A binder for this site on the DUF427 domain-containing protein has to cover hydrophobic side chains scattered across loops, a helix and some strands, while accommodating the charged residues and backbone groups between them. The variants here were based on a 63-residue minibinder with two helices and a C-terminal loop. All structures and binding outcomes below were computed, and none was measured experimentally.

Target sequence: MAINLERQWFDGLAHLRYAATPKRISARLDGQTVLDTRDALLVYEPRRIVPWYAVPPDDLHLDLTEHDPAPVPELRAPVLPPHHNEWHTVPGRSLHLDGHGEVAFRPDEPELGGRVVVHWEPFEWLEEDEPVMGHPHDPFKRIDVLRSDRHVRVEVGGVTVAESSRPMMLVETSLPVRWYLPREDVRTDLLTPSETHTVCAYKGVASYLSADGAPDVAWFYPEPLHDALPVKDLVCFWRAATVFVDGEAVDTSMPGG

Starting binder: SIKEERDKFFDDLEEEYFEVIQEMKKEGKSDDEIFAAKMKKLQQFDDGMQRFAVASGNGVLPF

Computed backbone of the complex, before any changes:
């Protein structure tokens, strides 16, 4: 029987998943190193789409107190809201740091070997000597950036704002295809800088552009991280824009679109 | 506030996800069509996570 890997991944969201990592993981709090370990796992709690570091408690140099986990409201979506890191759908213990509330969770799952899953905030994280933003790097997430000769034309409100036959095609695991356009092929006179910024753990900090009637209709990476270097300063349109690839409108919200 | 906008955004997505999938099931849509809709909704959650992570300034948000 053939297995569709995207379906398998989606069905797996109901389960606690984990993977080994060979990386040295360290964390600082208020300038002090509180974790430095080579014995971490990457853990995806049920209904979470990014991993967190799970570490031996002996390597976590914090004075933590044990609590019952926060109650979780009845939620129907397969993914939990990201701003509620205290919501856990598996048995375990909440670990609190005075002045910070819950900063870690110890699942009962014996396959984790007593490791505690550590919140991203309030820590500053490194993988090896590399500062990490947003969340741990997922070894099963790939960003593949390709030169392309497909024709891409972009409309906002019926007006062509970009047109190129030399886009960069960015293919990222489980995300829609993104078409990054050279700035010389974009009507930047029709776009204005936005104050919106977002962070991707792999691509870095995105800056946004708006068009009349279409706030935050495009983004670009002025100082991309390693995985996104080939799209530095290139412009990607979404949502309120209509993107045509070789004359066919694509759904910028669908994988493969 | 940004926190209120974020909470409303995710509350609305949570409710919409359930309603859309249940309606598709009632209409007899194929498993492939329903899965595509589930993946589209998952991307909307990801979009919200990216949009609100920077604006919140909150130390508890992952991506």
């Amino acid at each position: 029987m053939a297995i569709n890997l995207e379906r398998q991944w989606f069905d797996g969201l109901a389960h606690l998943r984990y993977a080994a990592t060979p990386k040295r993981i360290s964390a600082r709090l208020d300038g002090q190193t509180v974790l430095d370990t080579r014995d971490a796992l990457l853990v995806y709690e049920p209904r979470r789409i990014v991993p967190w570091y799970a570490v031996p408690p002996d390597d976590l140099h914090l004075d933590l107190t044990e609590h019952d986990p926060a109650p979780v409201p009845e939620l129907r979506a397969p993914v939990l809201p990201p701003h509620h890191n205290e919501w856990h759908t598996v048995p375990g213990r909440s670990l609190h740091l005075d002045g910070h509330g819950e900063v870690a969770f110890r699942p009962d799952e014996p396959e984790l070997g007593g490791r505690v899953v550590v919140h991203w905030e309030p820590f500053e994280w490194l993988e090896e000597d590399e500062p990490v933003m947003g969340h741990p790097h997922d070894p099963f997430k790939r960003i593949d950036v390709l030169r392309s000769d497909r024709h891409v034309r972009v409309e906002v409100g019926g007006v062509t704002v970009a047109e190129s036959s030399r886009p960069m095609m960015l293919v990222e695991t489980s995300l829609p295809v993104r078409w990054y356009l050279p700035r010389e092929d974009v009507r930047t006179d029709l776009l204005t800088p936005s104050e919106t910024h977002t962070v991707c753990a792999y691509k870095g900090v995105a800056s946004y552009l708006s068009a009349d009637g279409a706030p935050d209709v495009a983004w670009f990476y002025p100082e991309p991280l390693h995985d996104a270097l080939p799209v530095k300063d290139l412009v990607c349109f979404w949502r309120a824009a209509t993107v045509f690839v070789d004359g066919e409108a694509v759904d910028t919200s669908m994988p493969g679109g | 506030s940004i926190k209120e906008e974020r909470d409303k955004f995710f509350d609305d997505l949570e409710e919409e996800y359930f309603e859309v999938i249940q309606e598709m099931k009632k209409e007899g849509k194929s498993d492939d069509e329903i899965f595509a809709a589930k993946m589209k909704k998952l991307q909307q959650f990801d979009d919200g996570m990216q949009r609100f992570a920077v604006a919140s300034g909150n130390g508890v948000l992952p991506f």

Each round made one mutation in the template, meaning the best design up to that point, and was judged against it.

Round 1 tried P62->Y in the binder's C-terminal loop, and the predicted consequence for complex formation was essentially nil. The proline had only grazed target V50 and P82, and the tyrosine did no more than that at target T198. The binder shifted, picking up contacts with target I49, M254 and P255 but losing the salt bridge from its D47 to target R239. The starting design remained the template.

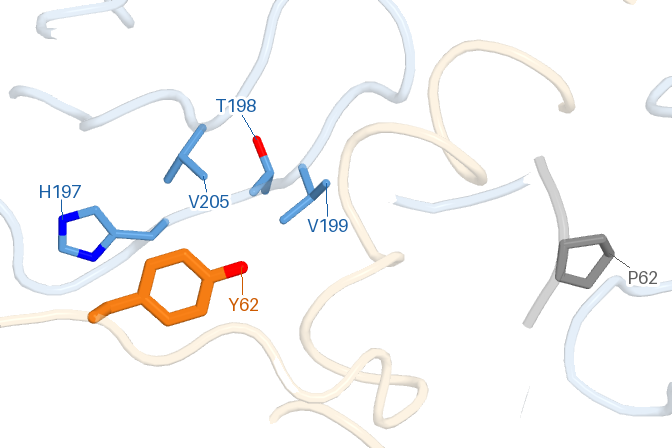
P62->Y near target H197, T198 and V199, with the old binder overlaid on the new pose, the old side chain gray, the new one orange and target residues blue. These views use one predicted model apiece and draw its polar contacts as dashes; the text follows the consensus of the predictions, so the two can differ.

In round 2, L42->Y in helix 2 made predicted binding weaker. The leucine had nestled against target W9 and V79, whereas the tyrosine variant could not be placed on the target with confidence. A larger ring with a polar hydroxyl may not fit that hydrophobic space, though there was no reliable structure to confirm it. L42 stayed.

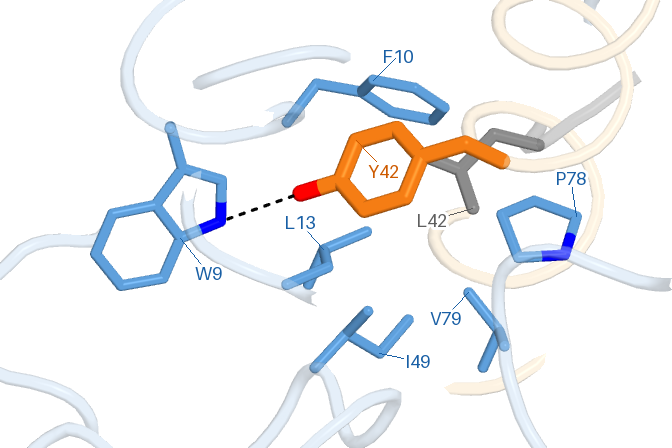
L42->Y among target W9, F10, P78 and V79.

Round 3, K38->E in helix 2, left the binder's expected potency about the same, and lysine was retained. Both residues leaned on target F10, plausibly through their methylene groups, which would explain why reversing the charge mattered so little. The pose moved and traded other contacts without net benefit.

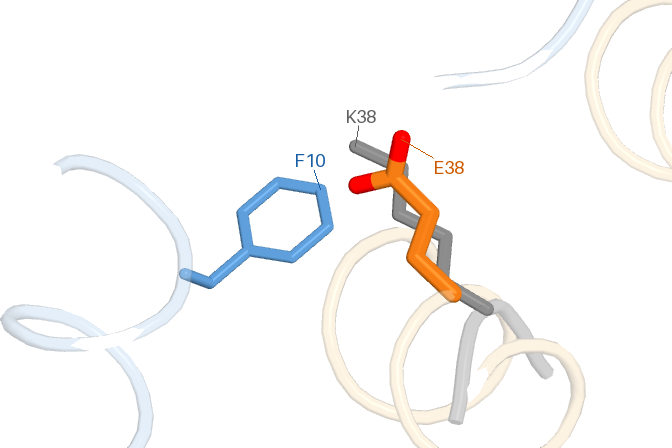
K38->E beside target F10.

M49->I, farther along helix 2 in round 4, was predicted to leave complex formation largely unaffected. Methionine had contacted target P82, and isoleucine reached target I49 and V50 as well. However, the shifted binder lost its D47 salt bridge and the hydrogen bond from its E14 to the backbone of target A77, which may have offset the added packing. The template was unchanged.

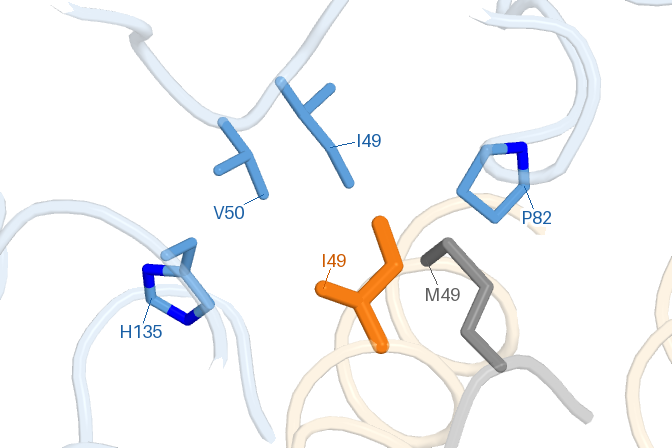
Binder M49->I with target I49, V50, P82 and H135.

Round 5 brought K40->V in helix 2, with no real difference in modelled binding. The long lysine had rested against target M254, which the shorter valine hardly reached. Binder M49 gained target V50 as the pose moved, and the D47 salt bridge went again. The M254 contact seemed dispensable, but the mutation was not kept.

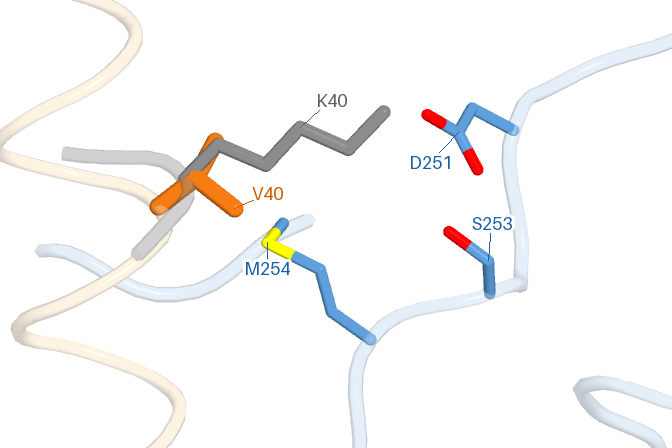
K40->V near target D251, S253 and M254.

In round 6, D47->S in helix 2 made computed binding no different and was set aside. The salt bridge to target R239 gave way to glancing contacts with target L175, M254 and P255, and the binder resettled with new packing from its F9 and D46. Either the bridge was worth little or the rearrangement compensated for it.

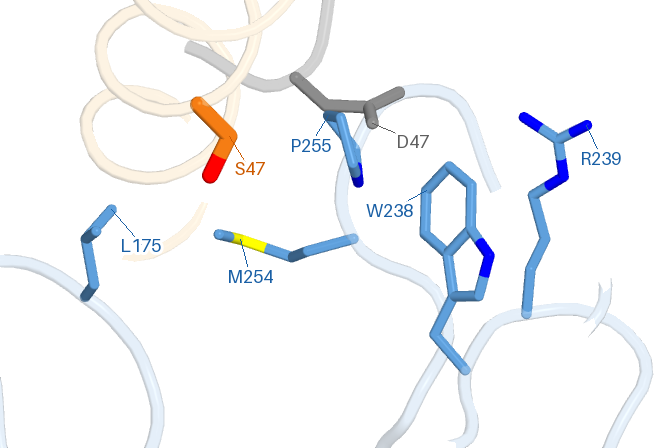
D47->S with target L175, R239, M254 and P255.

Round 7, F18->E in helix 1, rendered the binder more potent in the prediction. Phenylalanine had lain against target R76, while glutamate only brushed it, so direct contact did not explain the gain. A negative charge near arginine may simply have suited the spot better than a hydrophobic ring. In the C-terminal loop, binder L61 also gained contact with target T198 and V199, and the backbone of binder F63 hydrogen-bonded to target H135. This variant became the template.

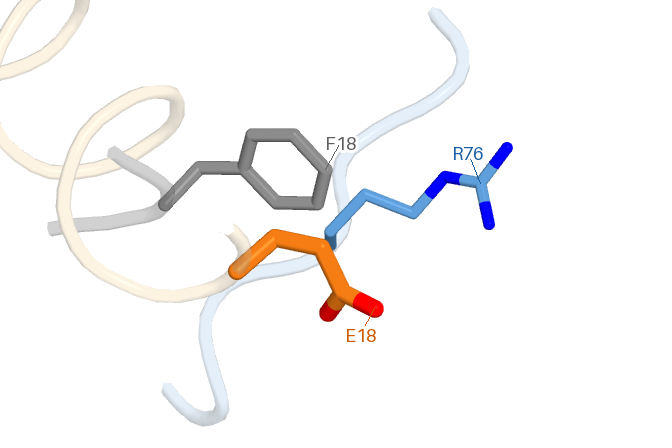
F18->E beside target R76.

D46->F in helix 2, round 8, was predicted to favor complex formation by a large margin. Aspartate had contacted target L175, and phenylalanine spread across target I49, S174 and L175. The likely reason is that a carboxylate is costly to strip of water beside aliphatic side chains, whereas a phenyl ring buries well there. Binder E18 now formed a salt bridge with target R76, and binder Q43 hydrogen-bonded to the backbone of target S174, although some contacts elsewhere were lost. The new template carried both E18 and F46.

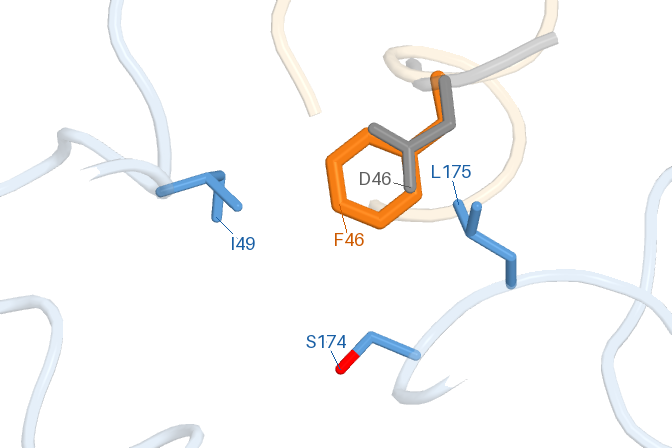
D46->F with target I49, S174 and L175.

Round 9 put D47->N on that template, and the computed effect on the complex was negligible. Asparagine gave up the salt bridge to target R239, but hydrogen-bonded to the backbone of target S253 and touched M254. Together with the earlier serine, this suggested that position 47 did not need a charge. Aspartate stayed.

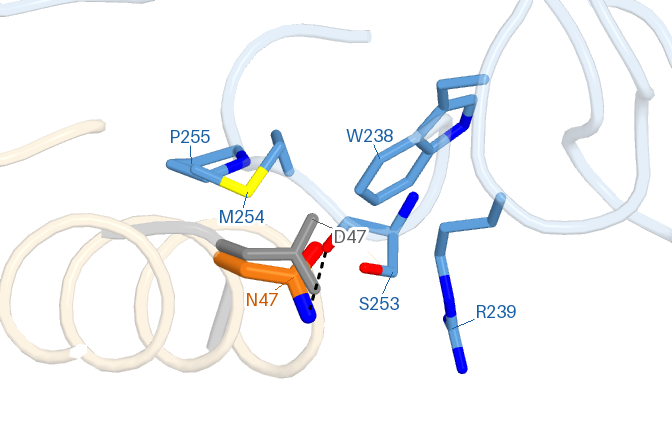
D47->N near target R239, S253 and M254.

In round 10, Q43->R in helix 2 made predicted binding neither stronger nor weaker, and was not adopted. Glutamine had hydrogen-bonded to the backbone of target S174 and lain against M254 and P255, yet arginine found no lasting partner. Those contacts apparently contributed little, perhaps because water can satisfy the same polar groups.

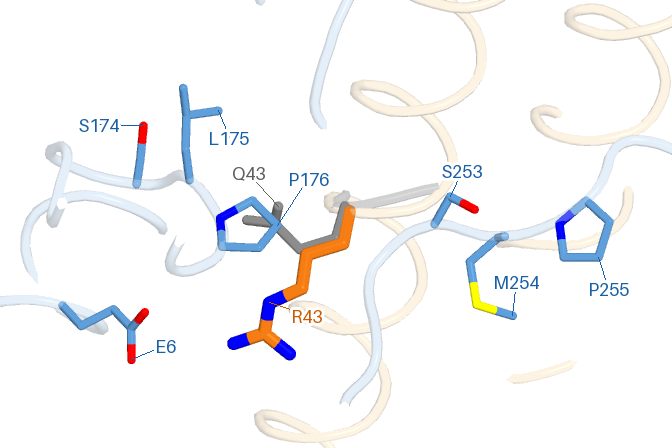
Q43->R with target S174, L175, M254 and P255.

Round 11, Q43->H, left expected potency about where it was. Histidine preserved the hydrogen bond to target S174 but not the packing against target M254 and P255. With similar results whether that bond was present or absent, position 43 looked tolerant, and the template kept glutamine.

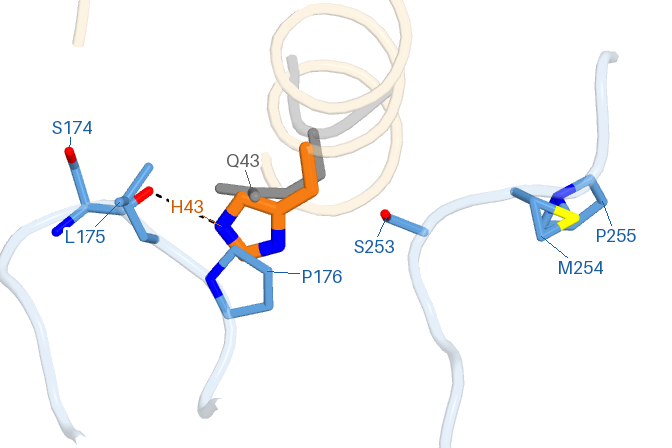
Q43->H with target S174, P176, M254 and P255.

F35->Q, early in helix 2 in round 12, strongly disfavored the modelled complex and was rejected. Phenylalanine had sat against both R7 and F10 on the target's helix, while glutamine held only R7. No other contact changed, which pointed to the pairing with the aromatic ring of target F10 as an important part of the interface.

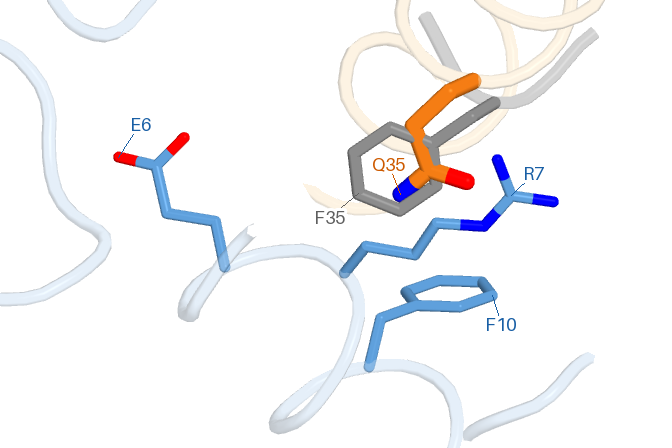
F35->Q facing target E6, R7 and F10.

Round 13 tested K38->M, and the predicted consequence was a loss in binding, so lysine stayed. Methionine still contacted target F10, though binder F45 lost touch with target V79. The local contacts did not explain the result. Since glutamate had been tolerated on the earlier template, this position may prefer a charged tip of either sign.

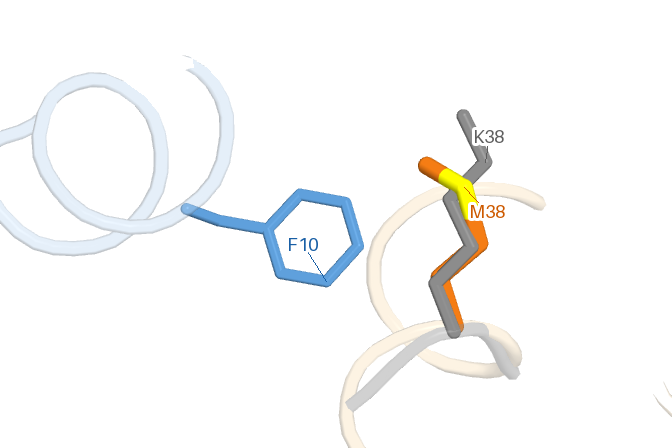
K38->M beside target F10.

In round 14, F35->L made computed binding much weaker. Leucine kept the contacts with target R7 and F10 and added E6. Despite some gains elsewhere, binder L42 lost target F10 and the D47 salt bridge broke. As both glutamine and leucine fared badly, the flat aromatic ring probably supplied a fit that hydrophobicity alone could not. F35 was retained.

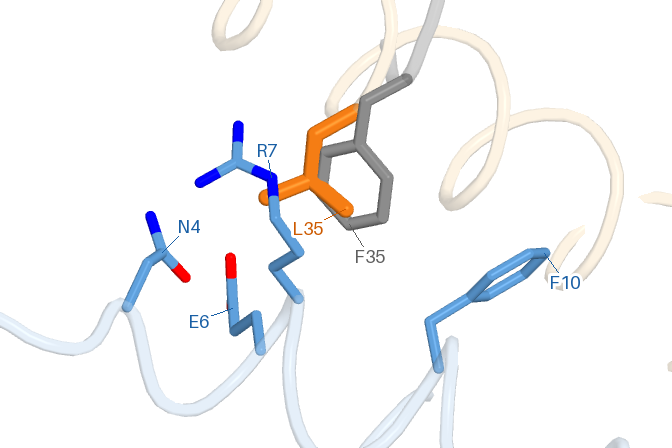
F35->L facing target N4, E6, R7 and F10.

Round 15, Y17->E in helix 1, rendered the binder far less potent by prediction and was discarded. Tyrosine had stretched along target R76, A77 and P78, whereas glutamate scarcely reached P78. Binder F10 also lost target P82, and binder F45 lost target A77. Glutamate had helped one position away, but here the target loop seemed to need a broad ring to lie against.

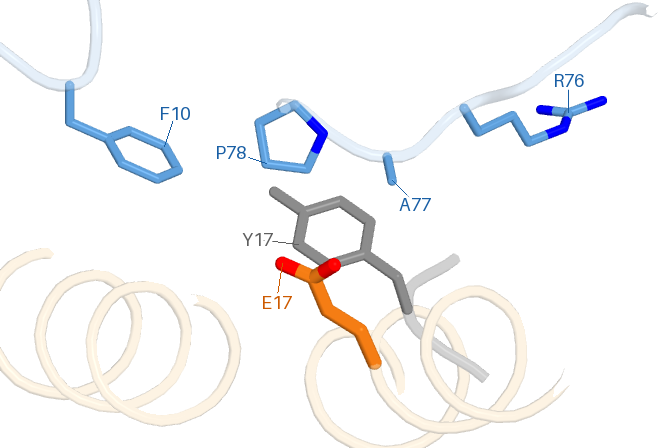
Y17->E alongside target R76, A77 and P78.

G59->Y in the C-terminal loop, round 16, was expected to disfavor complex formation. Tyrosine kept glycine's backbone hydrogen bond with target V199 and added contact with target H197. However, binder V54 lost target W238, Q43 lost its hydrogen bond, and D47 switched from target R239 to R178. Accommodating a bulky residue in place of flexible glycine may have disturbed the seating of helix 2. G59 stayed.

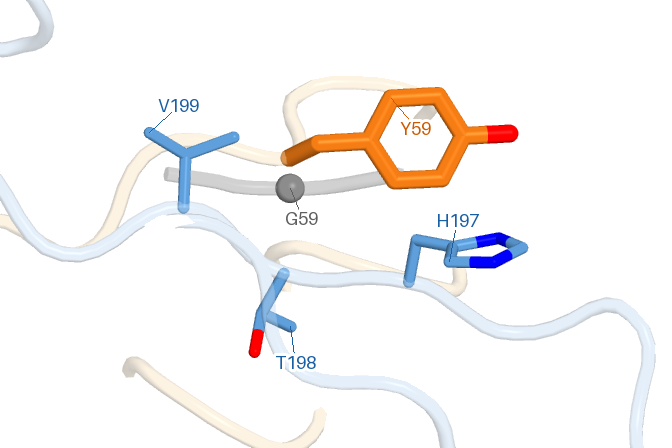
G59->Y beside target H197, T198 and V199.

Round 17 tried F46->I, with no appreciable consequence for predicted binding, and phenylalanine was kept. Isoleucine retained target I49 and L175 while dropping S174, and binder F45 lost target V79. This suggested that position 46 mainly needed to cover those aliphatic side chains, with or without an aromatic ring.

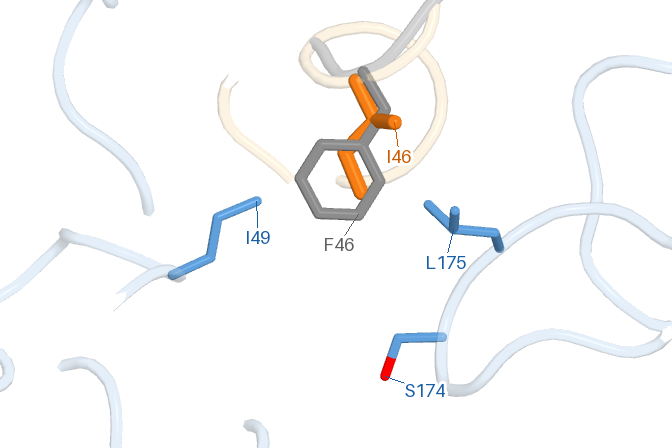
F46->I with target I49, S174 and L175.

The best design overall was the round 8 variant, carrying F18->E and D46->F. Its interface was modelled with confidence, and its predicted binding was far better than that of the start.

Final binder: SIKEERDKFFDDLEEEYEEVIQEMKKEGKSDDEIFAAKMKKLQQFFDGMQRFAVASGNGVLPF

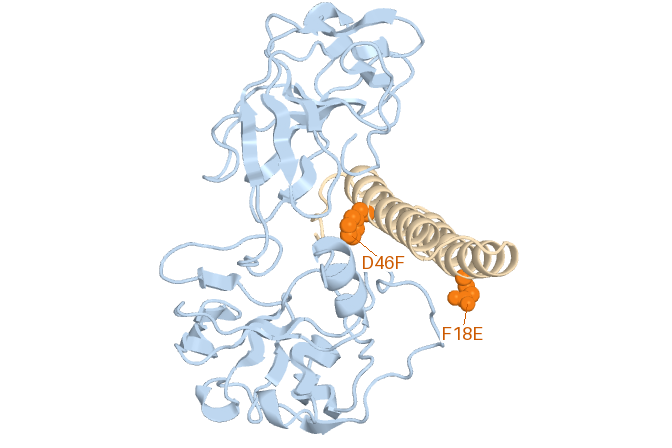
The whole final complex, with the target pale blue, the binder pale orange and the side chains from F18->E and D46->F as orange spheres.

For this target, the predictions favored aromatic residues at binder position 35, against target R7 and F10, and at position 17, along target R76 to P78. They also favored a hydrophobic residue at 46 over target I49 and L175, where phenylalanine and isoleucine did about equally well. Leucine was preferred to tyrosine at 42, beside target W9 and V79, and glutamate to phenylalanine at 18, near target R76. The final model also had binder E14 hydrogen-bonding to the backbone of target R76 and A77, though that position was never varied, and the binder's C-terminal loop pairing with the backbone of target H197 and V199.

The predictions argued against removing the rings at binder positions 17 or 35, and against aspartate at 46, methionine at 38 or tyrosine at 42 or 59. Binder positions 40, 43, 47, 49 and 62 tolerated the substitutions tried without improving, so the computed results put matching shape and hydrophobicity at the main anchors ahead of preserving every polar contact.